# Designing a minibinder for a PepSY-like protein

The target is a PepSY-like beta-lactamase-inhibitor protein from Algoriphagus. The binding site spans several strands, whose aromatic side chains lie among charged and polar ones, and the loop at the end of the chain.

Target sequence: MKKNVLYLLIFLFAGSSFSLAQEKIEREVKVKPSEVPISARSWLKDSFEKVKKPKWFLEFSQEGKAYEAKFWWEEHYHSVKFDSLGNLKDVEIEISAEEMPIESWANVQSYFKGEFVDYSVQKIQRQIIGSESDVEDFFDEGEKEGITLRYEIVFDGKKDNWQVWEALFDENGSFMTLIRVQTKPVDHLIF

Starting binder, 65 residues long: MIIPIYDKGDDYTIYRIRDDEGKIYFLLELRRDGKSYFVELTYGEAEQHMDDPEHMKPKLLKRIQ

Co-folded model of the target and the binder:
């Protein structure tokens, strides 16, 4: 117990830059709410009534620019993404494995065990996709019509080496895609 | 010794450490009352802390006990 909370600092060198796997590349910068399309800000306010000061980000990725609001709501960390015009793309809610349907989680674990020598889950997000009205109805009344549910899971996975991966699963825990994730650059090195 | 710093504030530092098997993990150092307390974070927790350290601090202090 005591050794597990006190770590010796280890020299690590980031090796070469790329591998053969497809990579997810994203960069975010914080932006003021005034820099965000009013449609996005209005939809968020209407849909998440008690959130007073969400943190807004401009995200750059291989798919282009997106606006993202991040906030805690009802004990879960939320990330809401809008396209460059302020139209809703998705809502992602960080959850624990116990919050997934039992069969969905079992299917996810089966995939990990079949594809990796070892793995460690690092983040689970329930992804909610639909039109602005369908998603609003989902949060207001639980209406699933027009809604697509998926799970995005970030994990450490060992094939030959350990890498950080992101896997996408449908609502039943069936595998859809796997992408290697580049971690954010470090700012400092200490000797 | 080279120790990659993932994020740093006045009363905390998050390190991104690669172990001898190549696995990456995040270690949070909380500095309080002249002492350092260390908490291992998942990737998601490291992102949450970088986004909002003040919201995360009380939650993580509870884990030190």
């Amino acid at each position: 117990m005591k050794k597990n909370v006190l770590y010796l600092l280890i020299f690590l060198f980031a090796g070469s830059s790329f591998s053969l796997a497809q990579e997810k590349i994203e960069r975010e910068v914080k932006v003021k709410p005034s820099e965000v399309p009013i449609s996005a800000r209005s939809w968020l306010k209407d849909s998440f009534e008690k959130v007073k000061k969400p943190k807004w980000f401009l995200e750059f990725s291989q798919e282009g620019k997106a606006y993202e609001a991040k906030f805690w709501w009802e004990e879960h960390y939320h990330s809401v993404k809008f396209d460059s015009l302020g139209n809703l793309k998705d809502v992602e809610i960080e959850i624990s494995a116990e919050e997934m349907p039992i069969e969905s989680w079992a299917n996810v674990q089966s995939y990990f065990k079949g594809e990796f020598v070892d793995y460690s889950v690092q983040k689970i997000q329930r992804q909610i996709i639909g039109s602005e009205s369908d998603v609003e109805d989902f949060f207001d009344e639980g209406e699933k019509e027009g809604i697509t549910l998926r799970y995005e899971i970030v994990f450490d996975g060992k094939k030959d080496n350990w890498q950080v991966w992101e896997a996408l699963f449908d609502e039943n825990g069936s595998f859809m895609t796997l992408i290697r994730v580049q971690t954010k650059p470090v700012d400092h090195l200490i000797f | 010794m080279i120790i990659p710093i993932y994020d740093k504030g006045d009363d905390y530092t998050i390190y991104r450490i690669r172990d001898d098997e190549g696995k990456i993990y995040f270690l949070l150092e909380l500095r309080r009352d002249g002492k350092s307390y260390f908490v291992e974070l998942t990737y998601g927790e490291a992102e949450q802390h970088m986004d909002d350290p003040e919201h995360m601090k009380p939650k993580l202090l509870k884990r030190i006990q």

All structures and outcomes here are computed predictions, untested by experiment. Each step makes substitutions in the binder and compares the result with the reference, the best design up to that point.

## The binder's strands and their surroundings

Do Asp19 to Asn and Leu27 to Val push the predicted affinity up or down?

Neither direction, it seems. Neither strand position has a steady contact with the target, before or after. The starting design remains the reference.

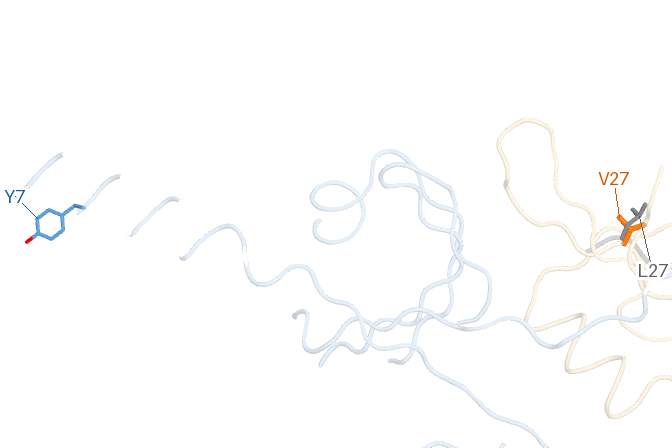
Leu27 to Val near the target's Tyr7, with the old side chain gray, the new one orange and target residues blue. The close-ups each come from a single predicted structure, whose polar contacts are dashed; the description keeps to bonds found in a majority of the models.

How would you describe the impact of Pro4 to Tyr on binding?

Positive, the prediction says, and this variant becomes the reference. Proline in the first strand rested against the target's Val186, whereas tyrosine only grazes its Ile190, and some packing on its Thr183 and Lys184 disappears. The contacts do not explain the gain, though tyrosine generally suits a strand better than proline.

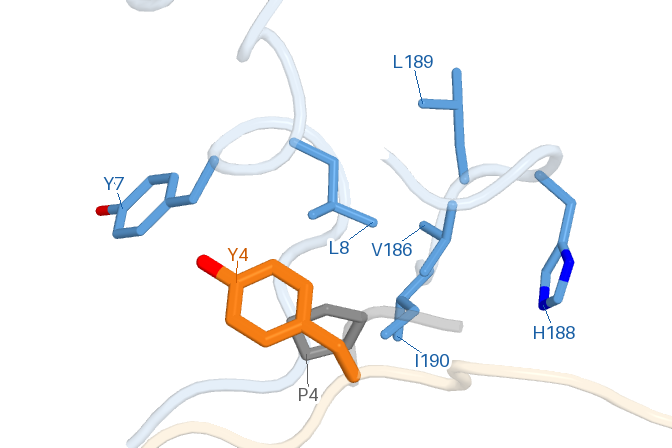
Pro4 to Tyr, with target residues including Val186, His188 and Ile190.

Is pairing Arg16 to Ala with Ile24 to Phe neutral for binding?

No, it is predicted to be beneficial, and both are carried forward. Position 16 gives up its hydrogen bond to the target's Thr183, but the binder shifts and its Arg18 takes over that partner. Phe24 keeps isoleucine's contact with the target's Val164, adds packing on Thr183 and forms a backbone hydrogen bond to Asp156. The larger ring may fill this patch better, though the two substitutions cannot be credited separately.

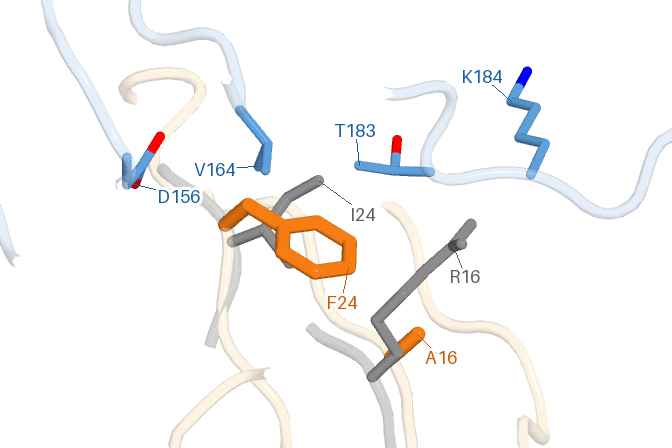
Ile24 to Phe and Arg16 to Ala, with the target's Asp156, Val164, Thr183 and Lys184.

Is the variant with Arg18 to Gln, Gly44 to Ala and Asp52 to Asn predicted to be the better binder?

No, it is predicted to be far worse, so the reference stands. Gln18 loses arginine's hydrogen bonds to the target's Thr183 and Trp162 backbone. Ala44 touches the target's Lys123 but lacks glycine's backbone bond to Gln122, perhaps because a methyl group prevents so close an approach. Asn52 still lies against the target's Lys55. The binder also shifts, loosening its Phe24, and no single substitution can be blamed.

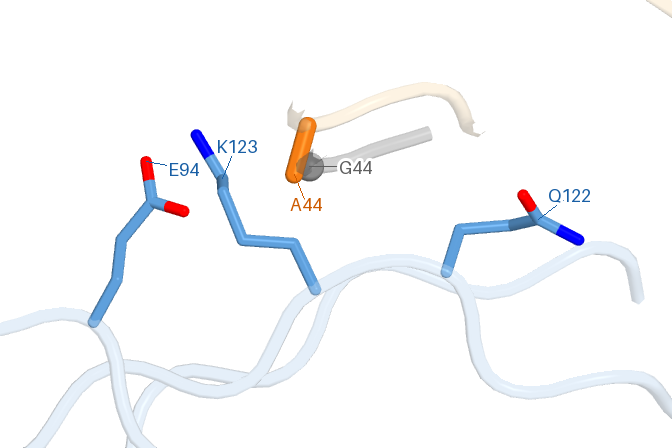
Gly44 to Ala, with the target's Glu94, Gln122 and Lys123.

## The second helix and the loop near the target's Trp162

Does the Leu61 to Trp variant retain, exceed or fall short of the reference's binding?

It exceeds it in the prediction and becomes the new reference. Neither residue at this second-helix position makes steady contact with the target, and the binder moves, shedding contacts with the target's Lys184 and Val181. Any benefit is presumably indirect, perhaps through the binder's own packing.

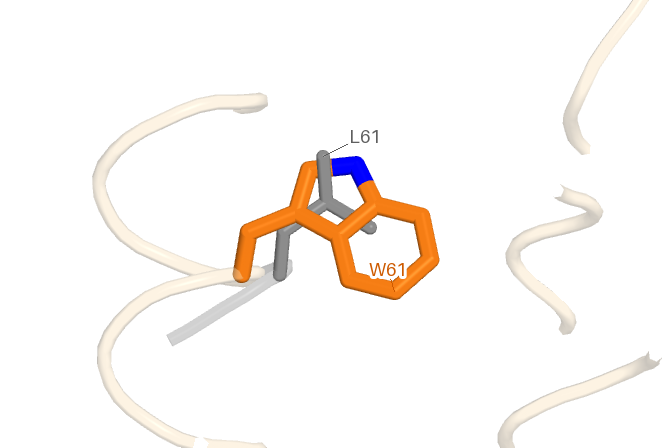
Leu61 to Trp, with no target residue close enough to be drawn.

Does His55 to Tyr make this a weaker binder?

Yes, it is predicted to be weaker, and histidine stays. Both rings lean on the target's Trp72, but with tyrosine the binder shifts and its Met56 loses contact with that tryptophan. The smaller ring may leave room for both neighbours to reach it.

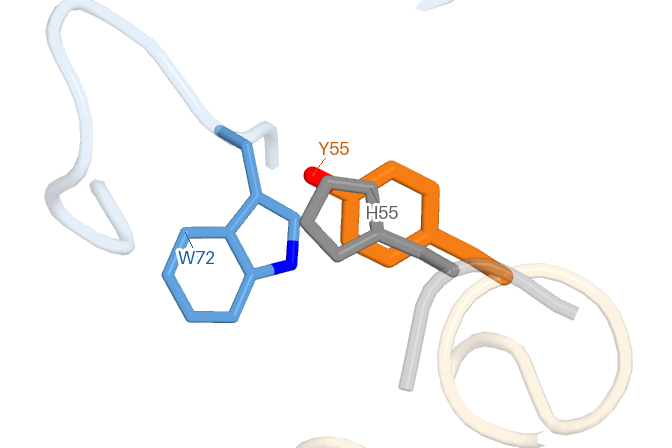
His55 to Tyr beside the target's Trp72.

Would you expect Glu21 to Lys to move affinity up or down?

Down, according to the prediction, so it is dropped. This loop position only brushes the target's Trp162 with either charge. The binder shifts and even gains a few contacts elsewhere, leaving the decline without a clear explanation.

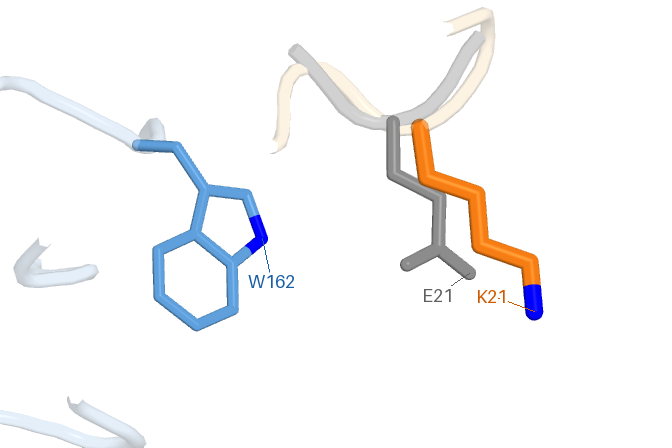
Glu21 to Lys beside the target's Trp162.

## The first helix and its neighbours

What is the impact of Phe26 to Trp together with Asp51 to Glu?

Negative, most likely, and neither is kept. Glu51 preserves aspartate's salt bridge to the target's Lys70 and hydrogen bond to Tyr77, and adds packing on Phe57. However, its longer side chain brings negative charge near the target's Glu28, a plausible cost. Trp26 just grazes the target's Gln122, where phenylalanine had no steady contact, and the binder's Phe24 loses the target's Val164. Either substitution could be responsible.

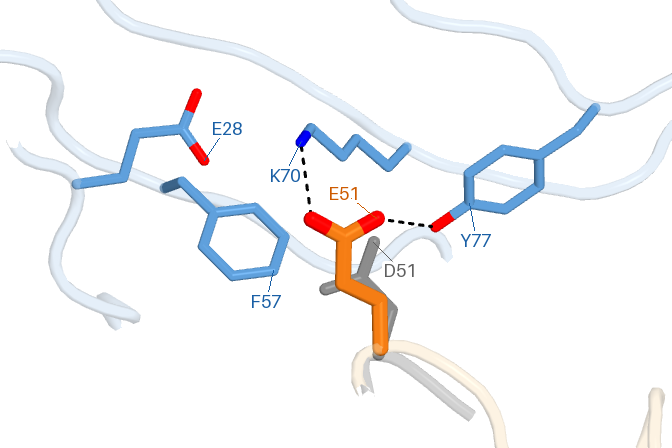
Asp51 to Glu, with the target's Glu28, Phe57, Lys70 and Tyr77.

Is Tyr43 to Trp a neutral change as far as binding goes?

No, it is predicted to be detrimental, and tyrosine stays. Tryptophan keeps the backbone bond to the target's Gln122 and the packing on Gln122, Val154 and Val164, and also reaches Val181 and Thr183. It loses tyrosine's hydrogen bond to the target's Asp156, which suggests that extra surface does not compensate for a well-placed hydroxyl.

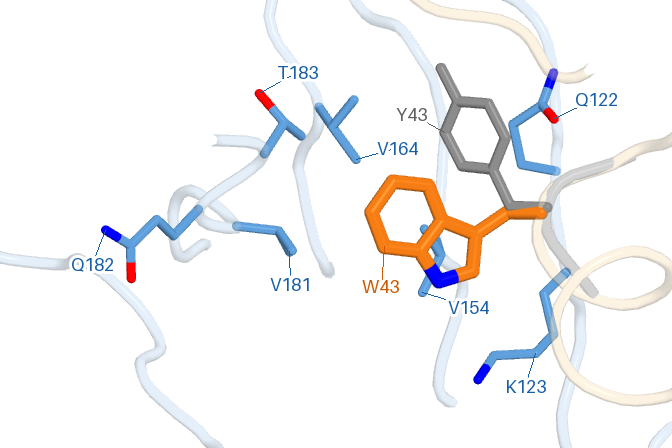
Tyr43 to Trp, with target residues including Gln122, Val154, Val164, Val181 and Thr183.

Does combining Leu41 to Asp with Lys59 to Leu give the better binder?

No, the prediction is far worse, and both are discarded. In the reference, Leu41 only skims the target's Gln122, and Lys59 its Trp72. The variant cannot be placed reliably on the target, so its contacts are unknown. Swapping hydrophobic and charged side chains might disturb the binder's own fold.

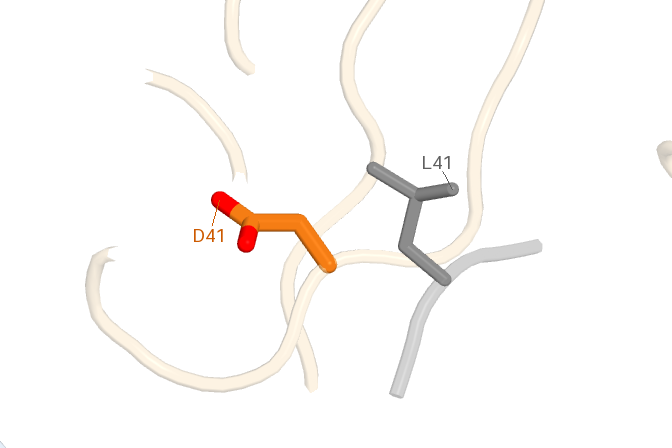
Leu41 to Asp, with the variant laid onto the earlier design's pose and no target residue close enough to be drawn.

With Tyr43 to Arg, does binding match, exceed or fall short of the reference?

It falls short in the prediction, so the reference holds. Arginine keeps the backbone bond to the target's Gln122 and touches Val164, but loses Val154 and, despite its positive charge, does not bond to Asp156. The binder's Phe24 also comes away from the target's Val164. Like tryptophan, arginine seems unable to reproduce tyrosine's combination of packing and hydrogen bonding.

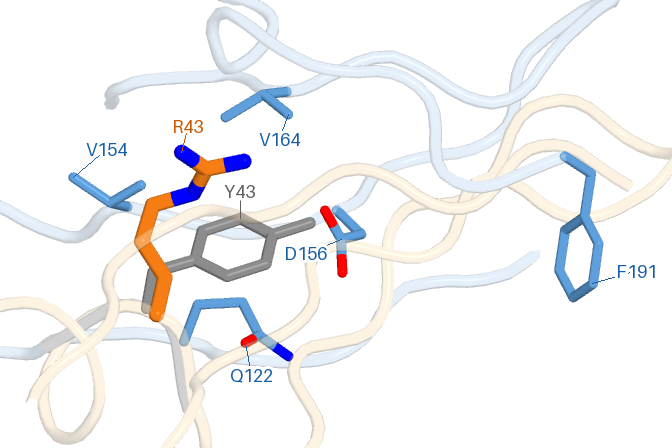
Tyr43 to Arg, with the target's Gln122, Val154, Asp156, Val164 and Phe191.

Do Leu41 to Trp, Glu47 to Lys and Gln48 to His weaken the binder?

Yes, predicted binding is far weaker, and none is kept. In the reference, Glu47 forms a salt bridge with the target's Lys123, while Gln48 rests on its Trp72 and Tyr77 and hydrogen bonds to its Glu94. Leu41 is peripheral. The variant has no dependable placement. Lysine facing lysine could repel, but the three effects cannot be separated.

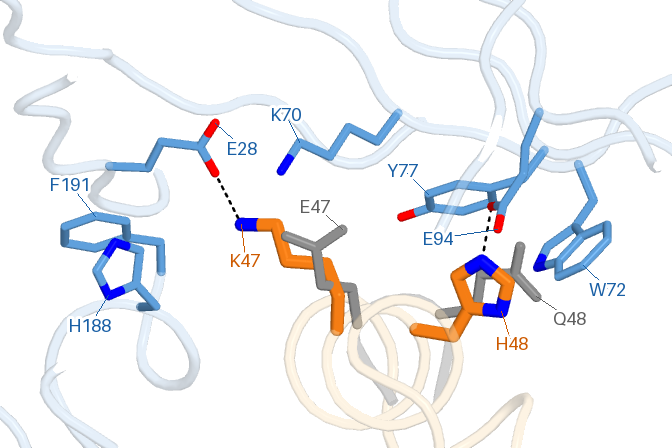
Gln48 to His and Glu47 to Lys, with target residues including Lys70, Trp72, Tyr77 and Glu94.

Which way do Glu47 to Gln, Asp51 to Phe and Met56 to Ala push affinity?

Sharply down, in the prediction, and the reference is unchanged. Gln47 reduces the salt bridge with the target's Lys123 to a hydrogen bond. Phe51 packs on the target's Phe57 and Lys70 and gains a backbone bond to Lys55, but forfeits the Lys70 salt bridge and Tyr77 hydrogen bond. Ala56 no longer reaches the target's Trp72. Removing two acids from this lysine-rich patch is probably costly, though the lost packing may also count.

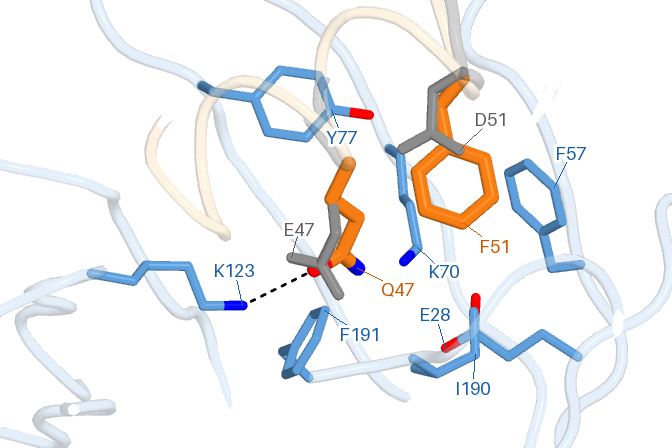
Asp51 to Phe and Glu47 to Gln, with target residues including Phe57, Lys70, Tyr77 and Lys123.

How would you describe the effect of Gln48 to Asp?

Strongly negative, the prediction says, so glutamine stays. Aspartate still touches the target's Trp72 and Tyr77, but the hydrogen bond to Glu94 gives way to two negative charges close together. As this is the only substitution, it is good evidence that the position prefers a neutral hydrogen-bond donor to an acid.

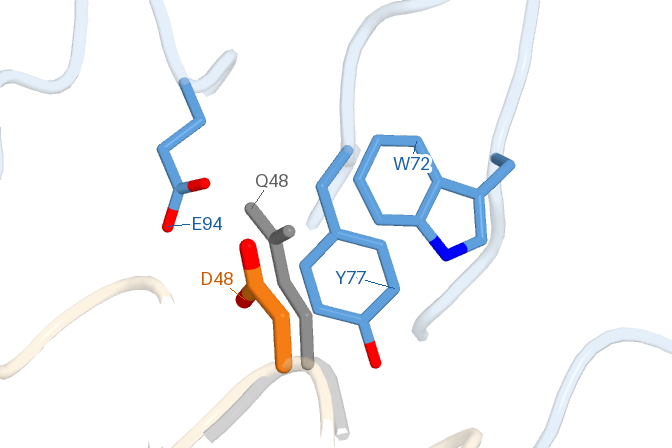
Gln48 to Asp, with the target's Trp72, Tyr77 and Glu94.

## The edges of the interface

Is Tyr6 to Arg neutral for binding?

Yes, it is predicted to be about neutral, and the reference keeps its tyrosine. Neither side chain holds a steady contact with the target here. A new contact between the binder's Lys23 and the target's Asp156 brings no evident gain.

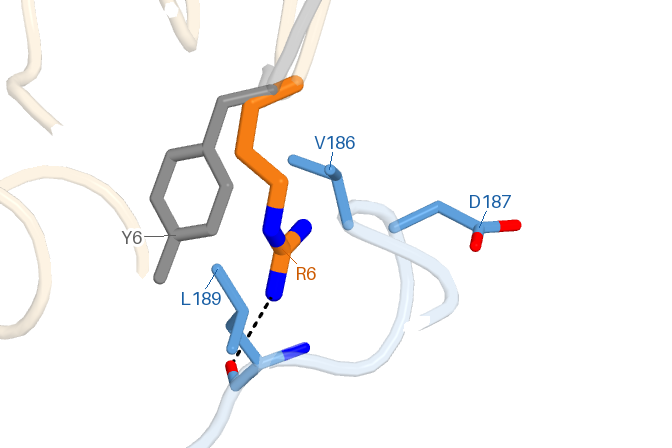
Tyr6 to Arg, with the target's Val186, Asp187 and Leu189.

Is the Asp52 to Trp variant predicted to be the better binder?

No, it is predicted to be far worse and is set aside. Aspartate in this loop lay against the target's Lys55, while tryptophan finds no steady partner. The binder's Asp51 switches its salt bridge from the target's Lys70 to Lys55, so the harm may come partly from unsettling a neighbour.

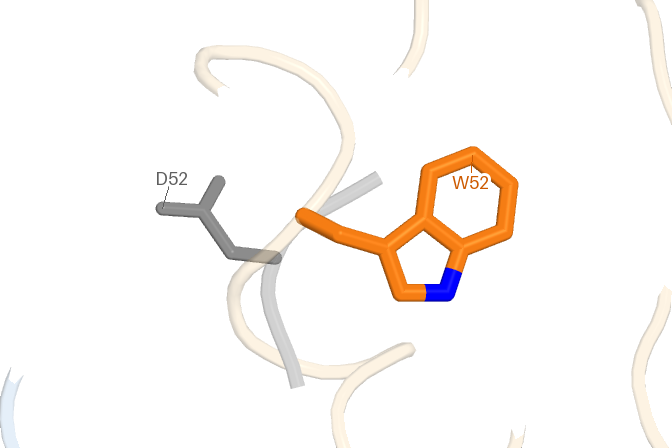
Asp52 to Trp, with the old binder laid onto the new pose and no target residue close enough to be drawn.

Does the variant with Tyr4 to Leu and Tyr43 to Trp retain, exceed or fall short of the reference's binding?

It is predicted to fall short, and neither is adopted. Leu4 loses tyrosine's packing on the target's Pro185, and the binder shifts. Trp43 again reaches the target's Val181 but lacks the bond to Asp156. Since tryptophan was unfavorable alone, leucine's own effect is uncertain.

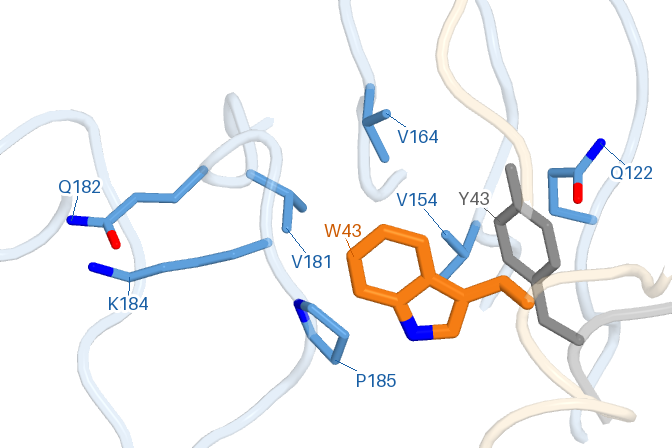
Tyr43 to Trp, with target residues including Gln122, Val154, Val164 and Val181.

Do Lys23 to Arg, Met50 to Leu and Glu54 to Asp make this a weaker binder?

No, a stronger one in the prediction, and all three are kept. Arg23 lies against the target's Trp162 as lysine did, and its flat, charged end is well suited to an aromatic ring. Leu50 packs on the target's His188, where methionine had no steady contact. Position 54 has no steady partner either way. The gain belongs to the three together.

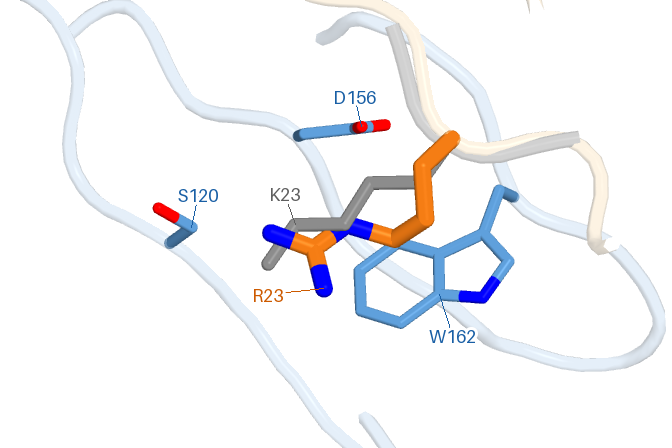
Lys23 to Arg, with the target's Ser120, Asp156 and Trp162.

## The whole interface

That last variant is the best overall, predicted to bind far better than the start, with a confidently modelled interface. It carries Pro4 to Tyr, Arg16 to Ala, Lys23 to Arg, Ile24 to Phe, Met50 to Leu, Glu54 to Asp and Leu61 to Trp.

Final sequence: MIIYIYDKGDDYTIYAIRDDEGRFYFLLELRRDGKSYFVELTYGEAEQHLDDPDHMKPKLWKRIQ

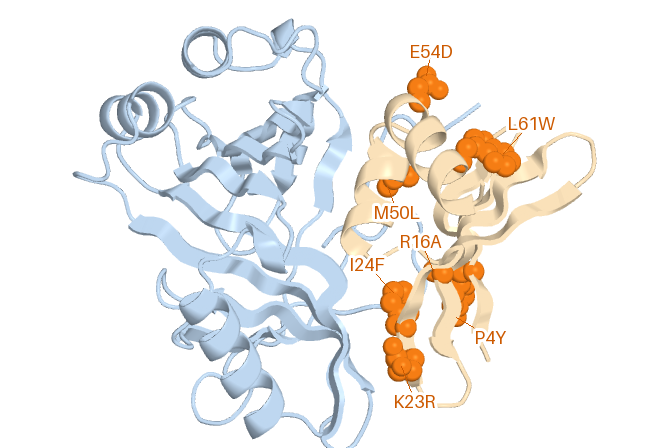
The final complex, with the target pale blue, the binder pale orange and side chains that differ from the start as orange spheres.

What does this target want from a binder?

The predictions favor a helix held close to the target's Gln122 by backbone bonds from binder positions 43 and 44. Tyrosine suits 43, packing on the target's Val154 and Val164, although its bond to Asp156 is not seen in the final model. Glycine is the safer choice at 44. Acids at 47 and 51 pair with the target's Lys123 and Lys70, while neutral Gln48 bonds to its Glu94. The binder's Gln48, His55 and Met56 together cover the target's Trp72.

On the binder's strands, the favored design has Phe24 on the target's Val164, Arg18 bonded to its Thr183 and Arg23 against its Trp162. The binder's Tyr4, Tyr6, Phe26 and Leu50 supply rings and hydrophobic surface for the target's terminal loop.

The predictions argue against an acid at 48, tryptophan or arginine at 43, tryptophan at 52, tyrosine at 55 and lysine at 21. Less certainly, since these changes came in groups, they discourage removing the acids at 47 and 51 or replacing Leu41.